Designing a minibinder against a TonB C-terminal domain

A tryptophan on a loop is the most distinctive residue of this site, offering both a broad ring to lean on and backbone groups to hydrogen bond with. It belongs to a TonB C-terminal domain-containing protein from Betaproteobacteria, our target, and the binder is a 68-residue minibinder. Nothing here has been tested in an assay: the structures and all effects on binding come from computation.

Target sequence: MLRAIGRQLDEEAAQRDATSTAEPPPNSLPLSLSTARRVRLWGRTDPNAELVAYAEAWARKIQLNTAVDTVRDIAARPHTPPMVTVSVRSDGSVESVTFVVSSGVPEVDEAIRRIVENQRPYPAFPPALARDVDVMEIRRTWYFDAAVRLH

Starting binder: PAPGERLTDAEVDRLFAAYVRHRFRLHQLRKAGEGDSPEGRALQRAIAAIQRILTAYDVPFDAKDPYQ

Structure prediction before any mutation:
Amino acid sequence: MLRAIGRQLDEEAAQRDATSTAEPPPNSLPLSLSTARRVRLWGRTDPNAELVAYAEAWARKIQLNTAVDTVRDIAARPHTPPMVTVSVRSDGSVESVTFVVSSGVPEVDEAIRRIVENQRPYPAFPPALARDVDVMEIRRTWYFDAAVRLH
Amino acid sequence: PAPGERLTDAEVDRLFAAYVRHRFRLHQLRKAGEGDSPEGRALQRAIAAIQRILTAYDVPFDAKDPYQ
């Protein structure tokens, strides 16, 4: 069952420093065939602490800044906790919002899209992270009760 | 799993989707006092099975019950 699954996807491994760090001749220009270097976070843990720190701060902003009335209205609607991937560019802009698992309620899914959109701008990546990553795909499950929680 | 064997992104997504749905259903059963019903017990086994698969394939996940 092995395969170069999401990583090999279209994150365009070629854009990574696959062989460019192998030290091309004095030219020192990196070799890149892709427009974006992508990483995917499946949740809250990852060996790369910089990815985790960014994604936690990102999720914390959403959790702290979503209006209480909005949380209450969504929580009052029976729904499956949706699993949502938000792809964030290194400048903090949002590339896309994708529902891996829909809530099953269009109004809830749309409210989540608005929550993400209304809290722009997000922080740019710290320089060390931006050096290696162009897009971070942050996947979280959204739970609505007394607060919104992203797991 | 065999050395070097990895799950596809789609397989990982499906495992997490099932995990979330099972925990949600189990939560609803517990709210109704039916967490130890045959369905509740089957859900607990399914959740544990998914956790074992994710662990075996080195897929990070939060083992904490989101409803506790």
């Amino acid at each position: 069952m092995l395969r170069a699954i999401g990583r090999q996807l279209d994150e365009e491994a070629a854009q990574r420093d696959a062989t460019s760090t192998a030290e091309p001749p004095p030219n020192s220009l990196p070799l890149s065939l892709s427009t974006a270097r992508r990483v995917r976070l499946w949740g809250r843990t990852d060996p790369n602490a910089e990815l985790v720190a960014y994604a936690e701060a990102w999720a914390r902003k959403i959790q702290l800044n979503t209006a209480v009335d909005t949380v209450r209205d969504i929580a009052a609607r029976p729904h499956t906790p949706p699993m949502v991937t938000v792809s964030v560019r290194s400048d903090g802009s949002v590339e896309s919002v994708t529902f891996v698992v829909s809530s099953g309620v269009p109004e809830v899914d749309e409210a989540i899209r608005r929550i993400v959109e209304n809290q722009r701008p997000y922080p740019a990546f710290p320089p060390a992270l931006a050096r290696d990553v162009d897009v971070m795909e942050i996947r979280r499950t959204w739970y609505f009760d007394a607060a919104v929680r992203l797991h | 799993p065999a050395p070097g064997e990895r799950l596809t992104d789609a397989e990982v997504d499906r495992l997490f989707a099932a995990y979330v749905r099972h925990r949600f259903r189990l939560h609803q059963l517990r709210k109704a006092g039916e967490g130890d019903s045959p369905e509740g017990r089957a859900l607990q086994r399914a959740i544990a099975a998914i956790q074992r698969i994710l662990t075996a394939y080195d897929v990070p996940f939060d083992a904490k019950d989101p409803y506790q």

The tryptophan is W42. Along the binder's first helix, D9 and D13 form salt bridges with target R40 and R139, V12 leans on W42, and F16 lies among target W42, M83 and R139. Further along, binder V20 meets target P81 and T141, and binder F24 covers target H79, T80 and P81. In the binder's tail, P60 touches target T45, while P66 and Y67 rest against target Y143.

Each step makes several swaps in the incumbent, the best design so far, and is judged against it. The swaps stand or fall together, so explanations are inferences.

We begin with D9L/D13E/D62G, which is predicted to impair binding severely. The variant cannot be placed reliably on the target, so its contacts are unknown. Leucine cannot keep the salt bridge to target R40, and glutamate lengthens the acid facing target R139; disturbing both charge pairs may be the trouble. Binder D62 only grazes the target to begin with.

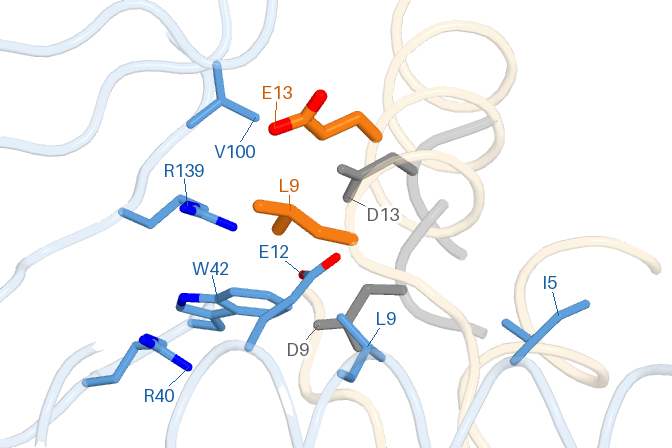
D9L and D13E near target R40, W42 and R139, with old side chains gray, new ones orange and target residues blue. In every panel, a dashed line is a polar contact in that particular model; a bond that most other predictions lack is treated as absent in the text.

Step 2, E11R/F16Y/F24L, is also predicted to bind far worse, again without a trustworthy placement. Binder E11 has no lasting partner, but both phenylalanines do. Tyrosine adds a hydroxyl to the ring beside target W42 and M83, and leucine offers less surface to the target loop around P81. Either could be costly.

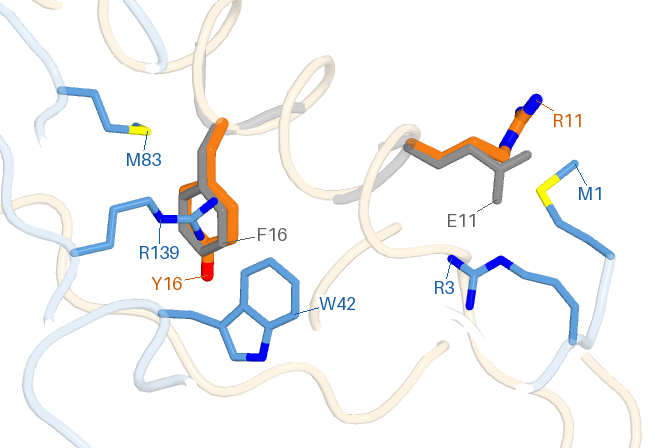
F16Y and E11R, laid onto the earlier design's pose, with target W42, M83 and R139.

R6I/T8W/V12W, in step 3, is predicted to be harmful. Binder positions 6 and 8 stay out of the interface, and the new W12 loses the contact valine makes with target W42. The binder settles differently, bringing its V59 to W42 while D9 leaves that ring and F16 leaves target R139. Tryptophan may be too bulky for position 12.

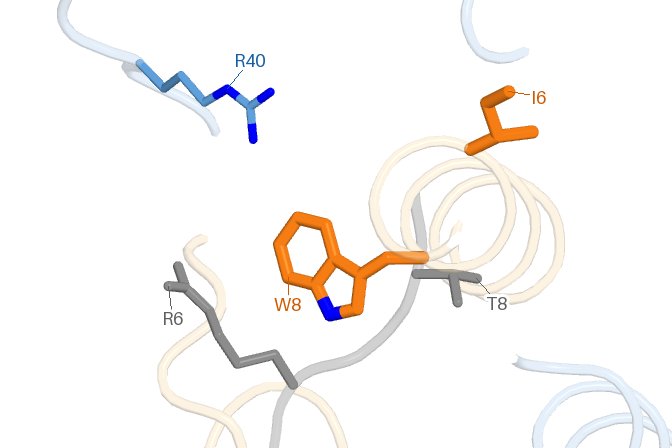
T8W and R6I near target R40, with the old binder laid onto the new pose.

Step 4 tries G4Y/R6I/T8L and is inferior by the score. All three sit in the binder's opening loop, previously clear of the target. L8 now reaches target E12, and as the binder moves, its P66 meets target H151. Added contacts need not mean a better design, and these do not explain the decline.

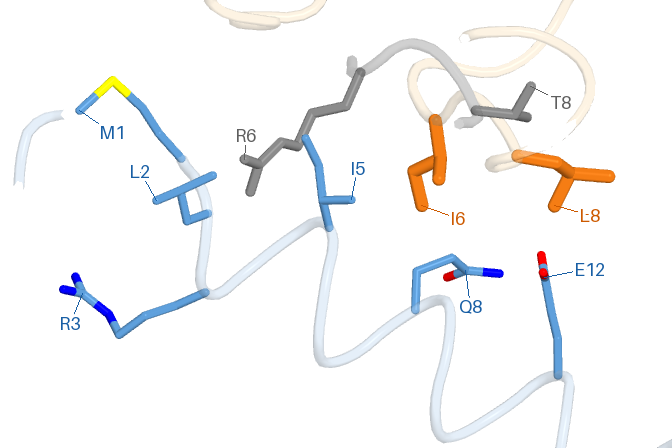
T8L and R6I with target I5, Q8 and E12.

Step 5, F24H/A56L/K64E, is predicted to improve binding. The smaller, more polar H24 keeps target P81 but gives up H79 and T80, while binder positions 56 and 64 have no regular partner before or after. Binder D9 also slips off target W42, and F16 off target R139. Histidine may suit the exposed loop, but the contacts leave the gain unexplained. All three swaps enter the incumbent.

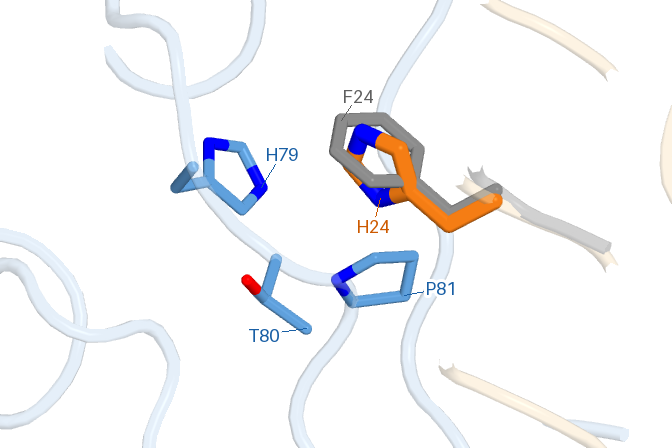
F24H beside target H79, T80 and P81.

In step 6, V12L/F16Q/P66V is predicted to be very damaging. Locally, little looks amiss: L12 still touches target W42, and Q16 keeps W42 and M83 while adding a hydrogen bond to target R139. V66 retains target Y143 and the backbone hydrogen bond to R149, and adds H151. However, the binder repositions, taking V20 off target T141 and P60 off target T45. The larger leucine or the loss of proline's rigidity could be responsible.

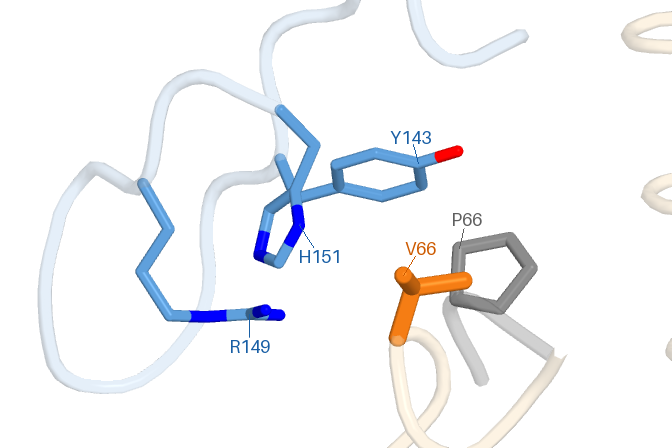
P66V with target Y143, R149 and H151, the old binder laid onto the new pose.

With E11Q/F16Q/A63S, step 7 is predicted to bind far better. Where phenylalanine only lay against target W42 and M83, Q16 hydrogen bonds to the W42 backbone and to R139 while still touching M83. An amide can both donate and accept, which suits this spot. The binder reseats itself, with P60 leaving target T45 and D62 now lying against and hydrogen bonding to target H151. Q11 and S63 find no partner.

All three swaps are carried forward. Notice that F16Q also appears in step 6, without the bond to the W42 backbone, so its value seems to depend on the accompanying residues.

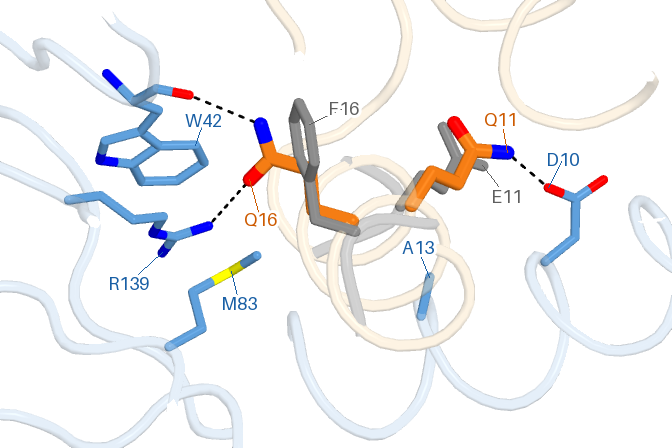
F16Q and E11Q with target W42, M83 and R139, the old binder laid onto the new pose.

Step 8 brings D9Y/R14I/P60L, predicted to impair binding greatly. In the incumbent, D9 pairs with target R40 and touches W42 once more. Tyrosine lies against both but has no charge for the salt bridge, a plausible cost. Position 14 stays clear of the target, L60 loses proline's faint contacts around target G43, and the binder moves.

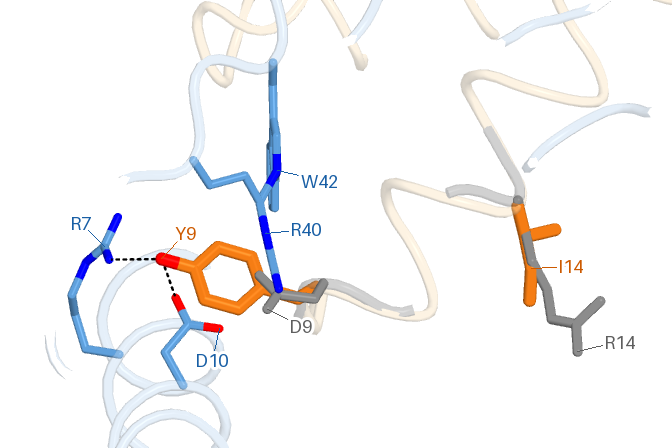
D9Y and R14I with target R40 and W42, the old binder laid onto the new pose.

D13Y/A17V/R21E makes step 9 far inferior by the score, and no dependable complex emerges. Tyrosine removes the acid that pairs with target R139. Valine enlarges a residue that just brushes target V101, and glutamate reverses the charge of one resting against it. The lost salt bridge is a reasonable suspect, though not the only one.

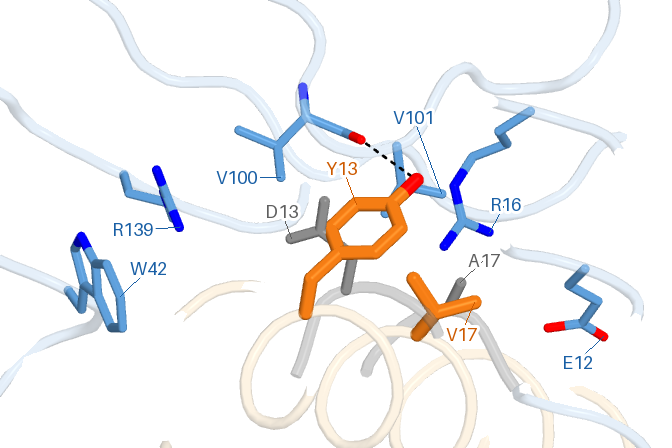
D13Y and A17V near target V100, V101 and R139.

Step 10, D9E/Q16I/E64S, is predicted to be highly damaging. E9 preserves the salt bridge to target R40, and position 64 still skims target H151. Isoleucine at 16 touches target W42 and M83 but cannot make glutamine's hydrogen bonds, and in the altered placement binder D62 leaves H151. A new backbone hydrogen bond from binder F61 to target T45 apparently does not compensate.

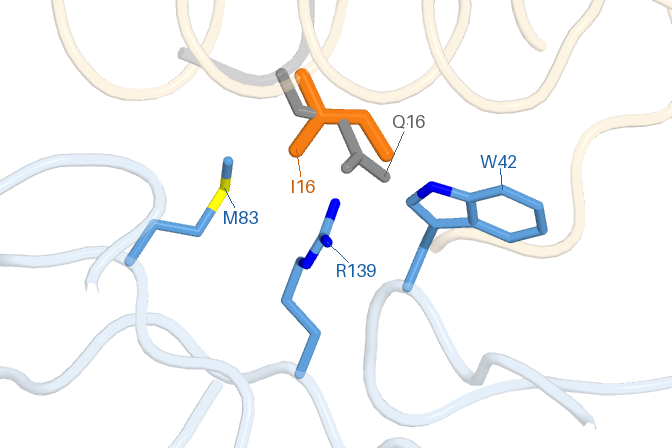
Q16I among target W42, M83 and R139.

For step 11, Q11M/L15P/D62L, the prediction is much worse binding. L62 stays against target H151 but loses aspartate's hydrogen bond, and the binder sits differently. Neither position 11 nor 15 engages the target. Still, proline lacks the backbone NH that a helix needs, so P15 may distort the helix carrying most of the interface.

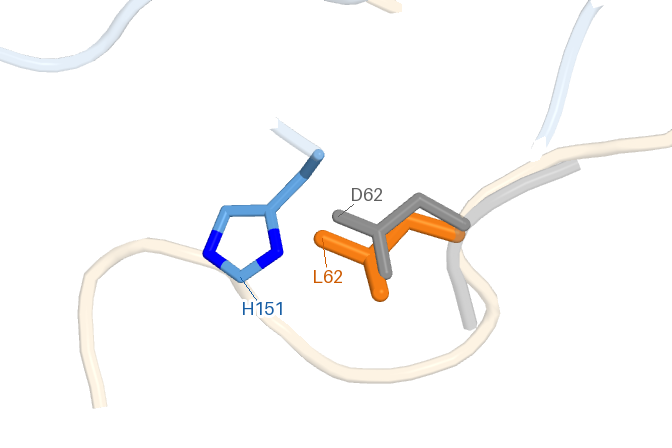
D62L beside target H151.

Step 12, Q11E/H24F/Y67N, is predicted to be harmful. In the incumbent, H24 now hydrogen bonds to the backbone of target H79; phenylalanine regains its broad contact with H79, T80 and P81 but cannot form that bond. N67 still meets target Y143, though with no ring, and E11 has no partner. The result fits a preference for histidine at 24 without isolating it.

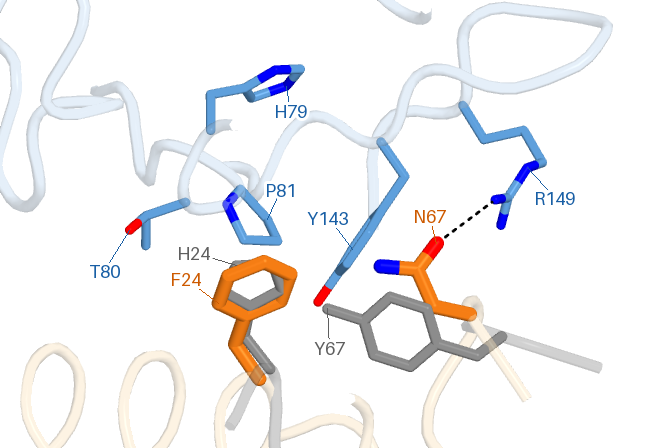
H24F and Y67N with target H79, T80, P81 and Y143.

A10T/Q11M/A46V follows in step 13 and is predicted to bind worse. Binder positions 10 and 11 remain outside the interface, and V46, on the second helix, merely grazes target Q8. The contacts offer no explanation, although threonine and valine, both branched near the backbone, generally suit helices less well than alanine.

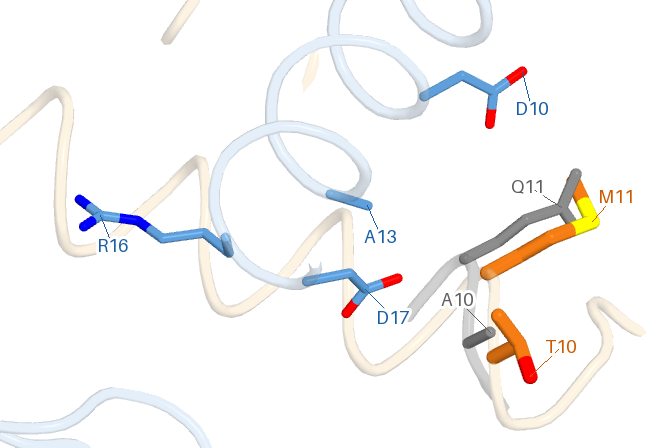
A10T and Q11M near target D10, A13, R16 and D17.

In step 14, D13E/A17S/E64L is predicted to impair binding sharply. E13 still touches target V100 but loses the salt bridge to R139 as the binder shifts. S17 brushes target V101 as alanine does, and L64 drops a faint contact with target H151. Together with step 1, this suggests that the acid at 13 needs the right length as well as charge.

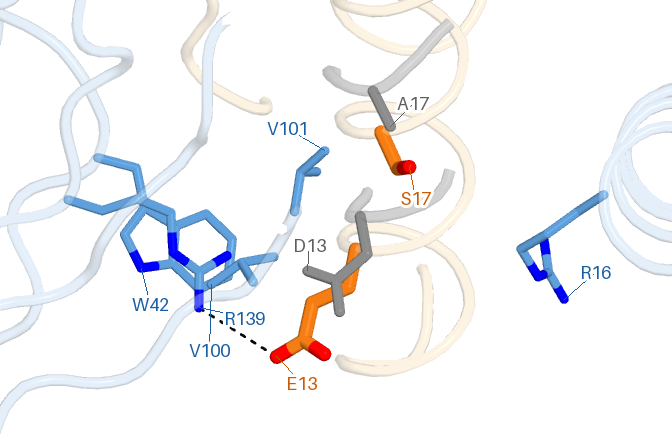
D13E and A17S near target V100, V101 and R139.

Step 15, V12I/R14N/Q16F, comes out far inferior by the score. I12 keeps target W42, and N14 is unengaged. The restored phenylalanine lies against target W42 and M83 without either of glutamine's hydrogen bonds, and binder D62 loses its bond to target H151. This echoes step 10 and points again to polar contacts at 16.

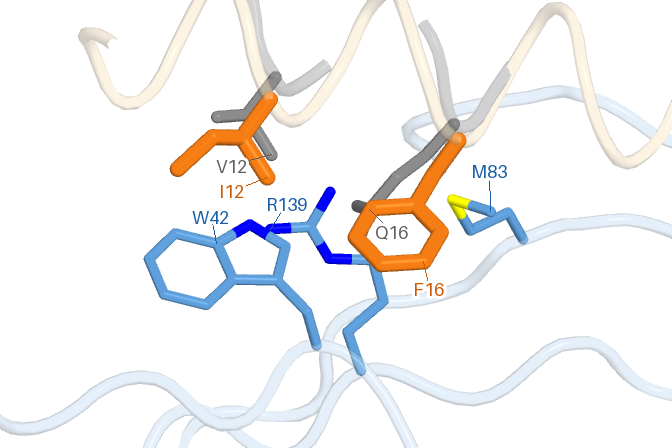
Q16F and V12I with target W42, M83 and R139.

T8S/A10S/D62M, in step 16, is predicted to be damaging. Methionine keeps contact with target H151 but, like leucine, gives up the hydrogen bond, the likeliest cost. S8 touches nothing on the target and S10 only skims target R16. Binder R14 gains a hydrogen bond to the backbone of target L9 and contact with target A13, seemingly too little to help.

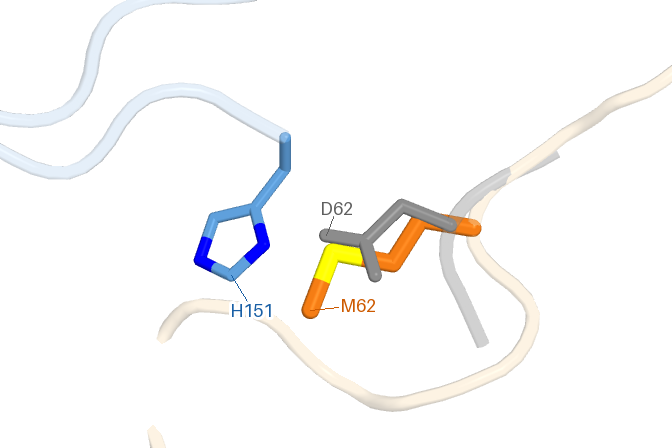
D62M beside target H151.

Step 17, Q16L/V20Q/P60Y, is predicted to bind much worse. L16 fits against target W42, M83 and R139 but hydrogen bonds to none. Q20 keeps valine's partners and adds target M83 and a hydrogen bond to the P81 backbone, while Y60 reaches target D46 and P47. Binder D62 no longer lies against target H151. The new contacts apparently cannot replace what glutamine supplies at 16.

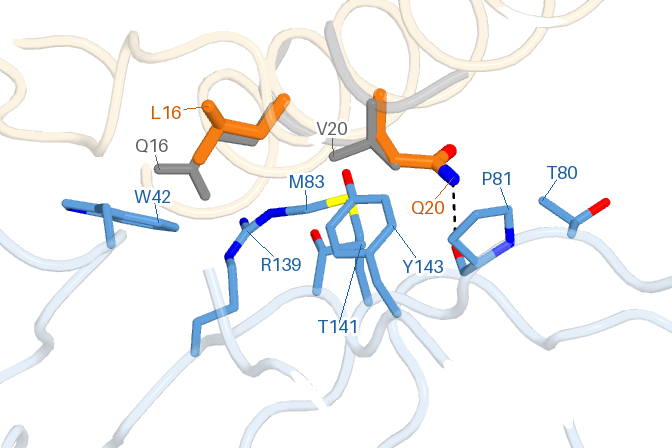
V20Q and Q16L with target W42, P81, M83, R139 and T141, the old binder laid onto the new pose.

Step 18, R14P/Q16D/P66A, is predicted to be very harmful and yields no credible placement. Proline enters the binder's first helix, and alanine replaces the rigid residue against target Y143. Aspartate at 16 might attract target R139, but it is shorter than glutamine and cannot donate a hydrogen bond to a backbone carbonyl. Any of these could contribute.

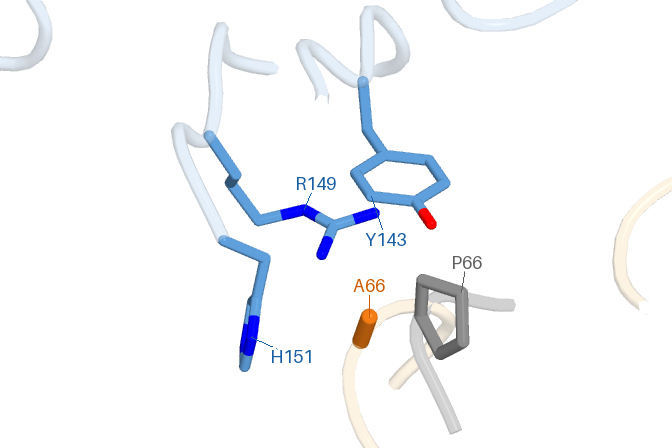
P66A near target Y143, R149 and H151.

The best design overall is the incumbent from step 7, carrying E11Q/F16Q/F24H/A56L/A63S/K64E. It is predicted to bind far better than the start, with a confidently modelled interface.

Final binder: PAPGERLTDAQVDRLQAAYVRHRHRLHQLRKAGEGDSPEGRALQRAIAAIQRILTLYDVPFDSEDPYQ

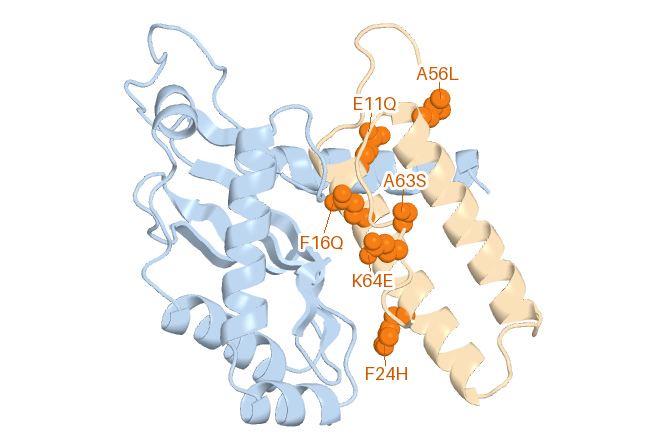
The final complex, with the target pale blue, the binder pale orange and side chains that differ from the start as orange spheres.

What does this target want? The predictions favor a helix with well-placed polar groups: an acid at binder position 9 for target R40, aspartate specifically at 13 for R139, glutamine at 16 to link the W42 backbone with R139, and histidine at 24 for the H79 backbone. Between them, compact valines at 12 and 20 rest against target W42 and against P81 and T141, and binder R21 lies on target V101. In the tail, they favor aspartate at 62 for target H151, with P66 and Y67 against target Y143 and the backbone of P66 bonded to target R149.

Since no swap is tested alone, these preferences remain provisional. The predictions argue against removing either salt bridge, enlarging position 12, putting proline in the first helix, and trading the hydrogen bonds at 16, 24 or 62 for hydrophobic contact.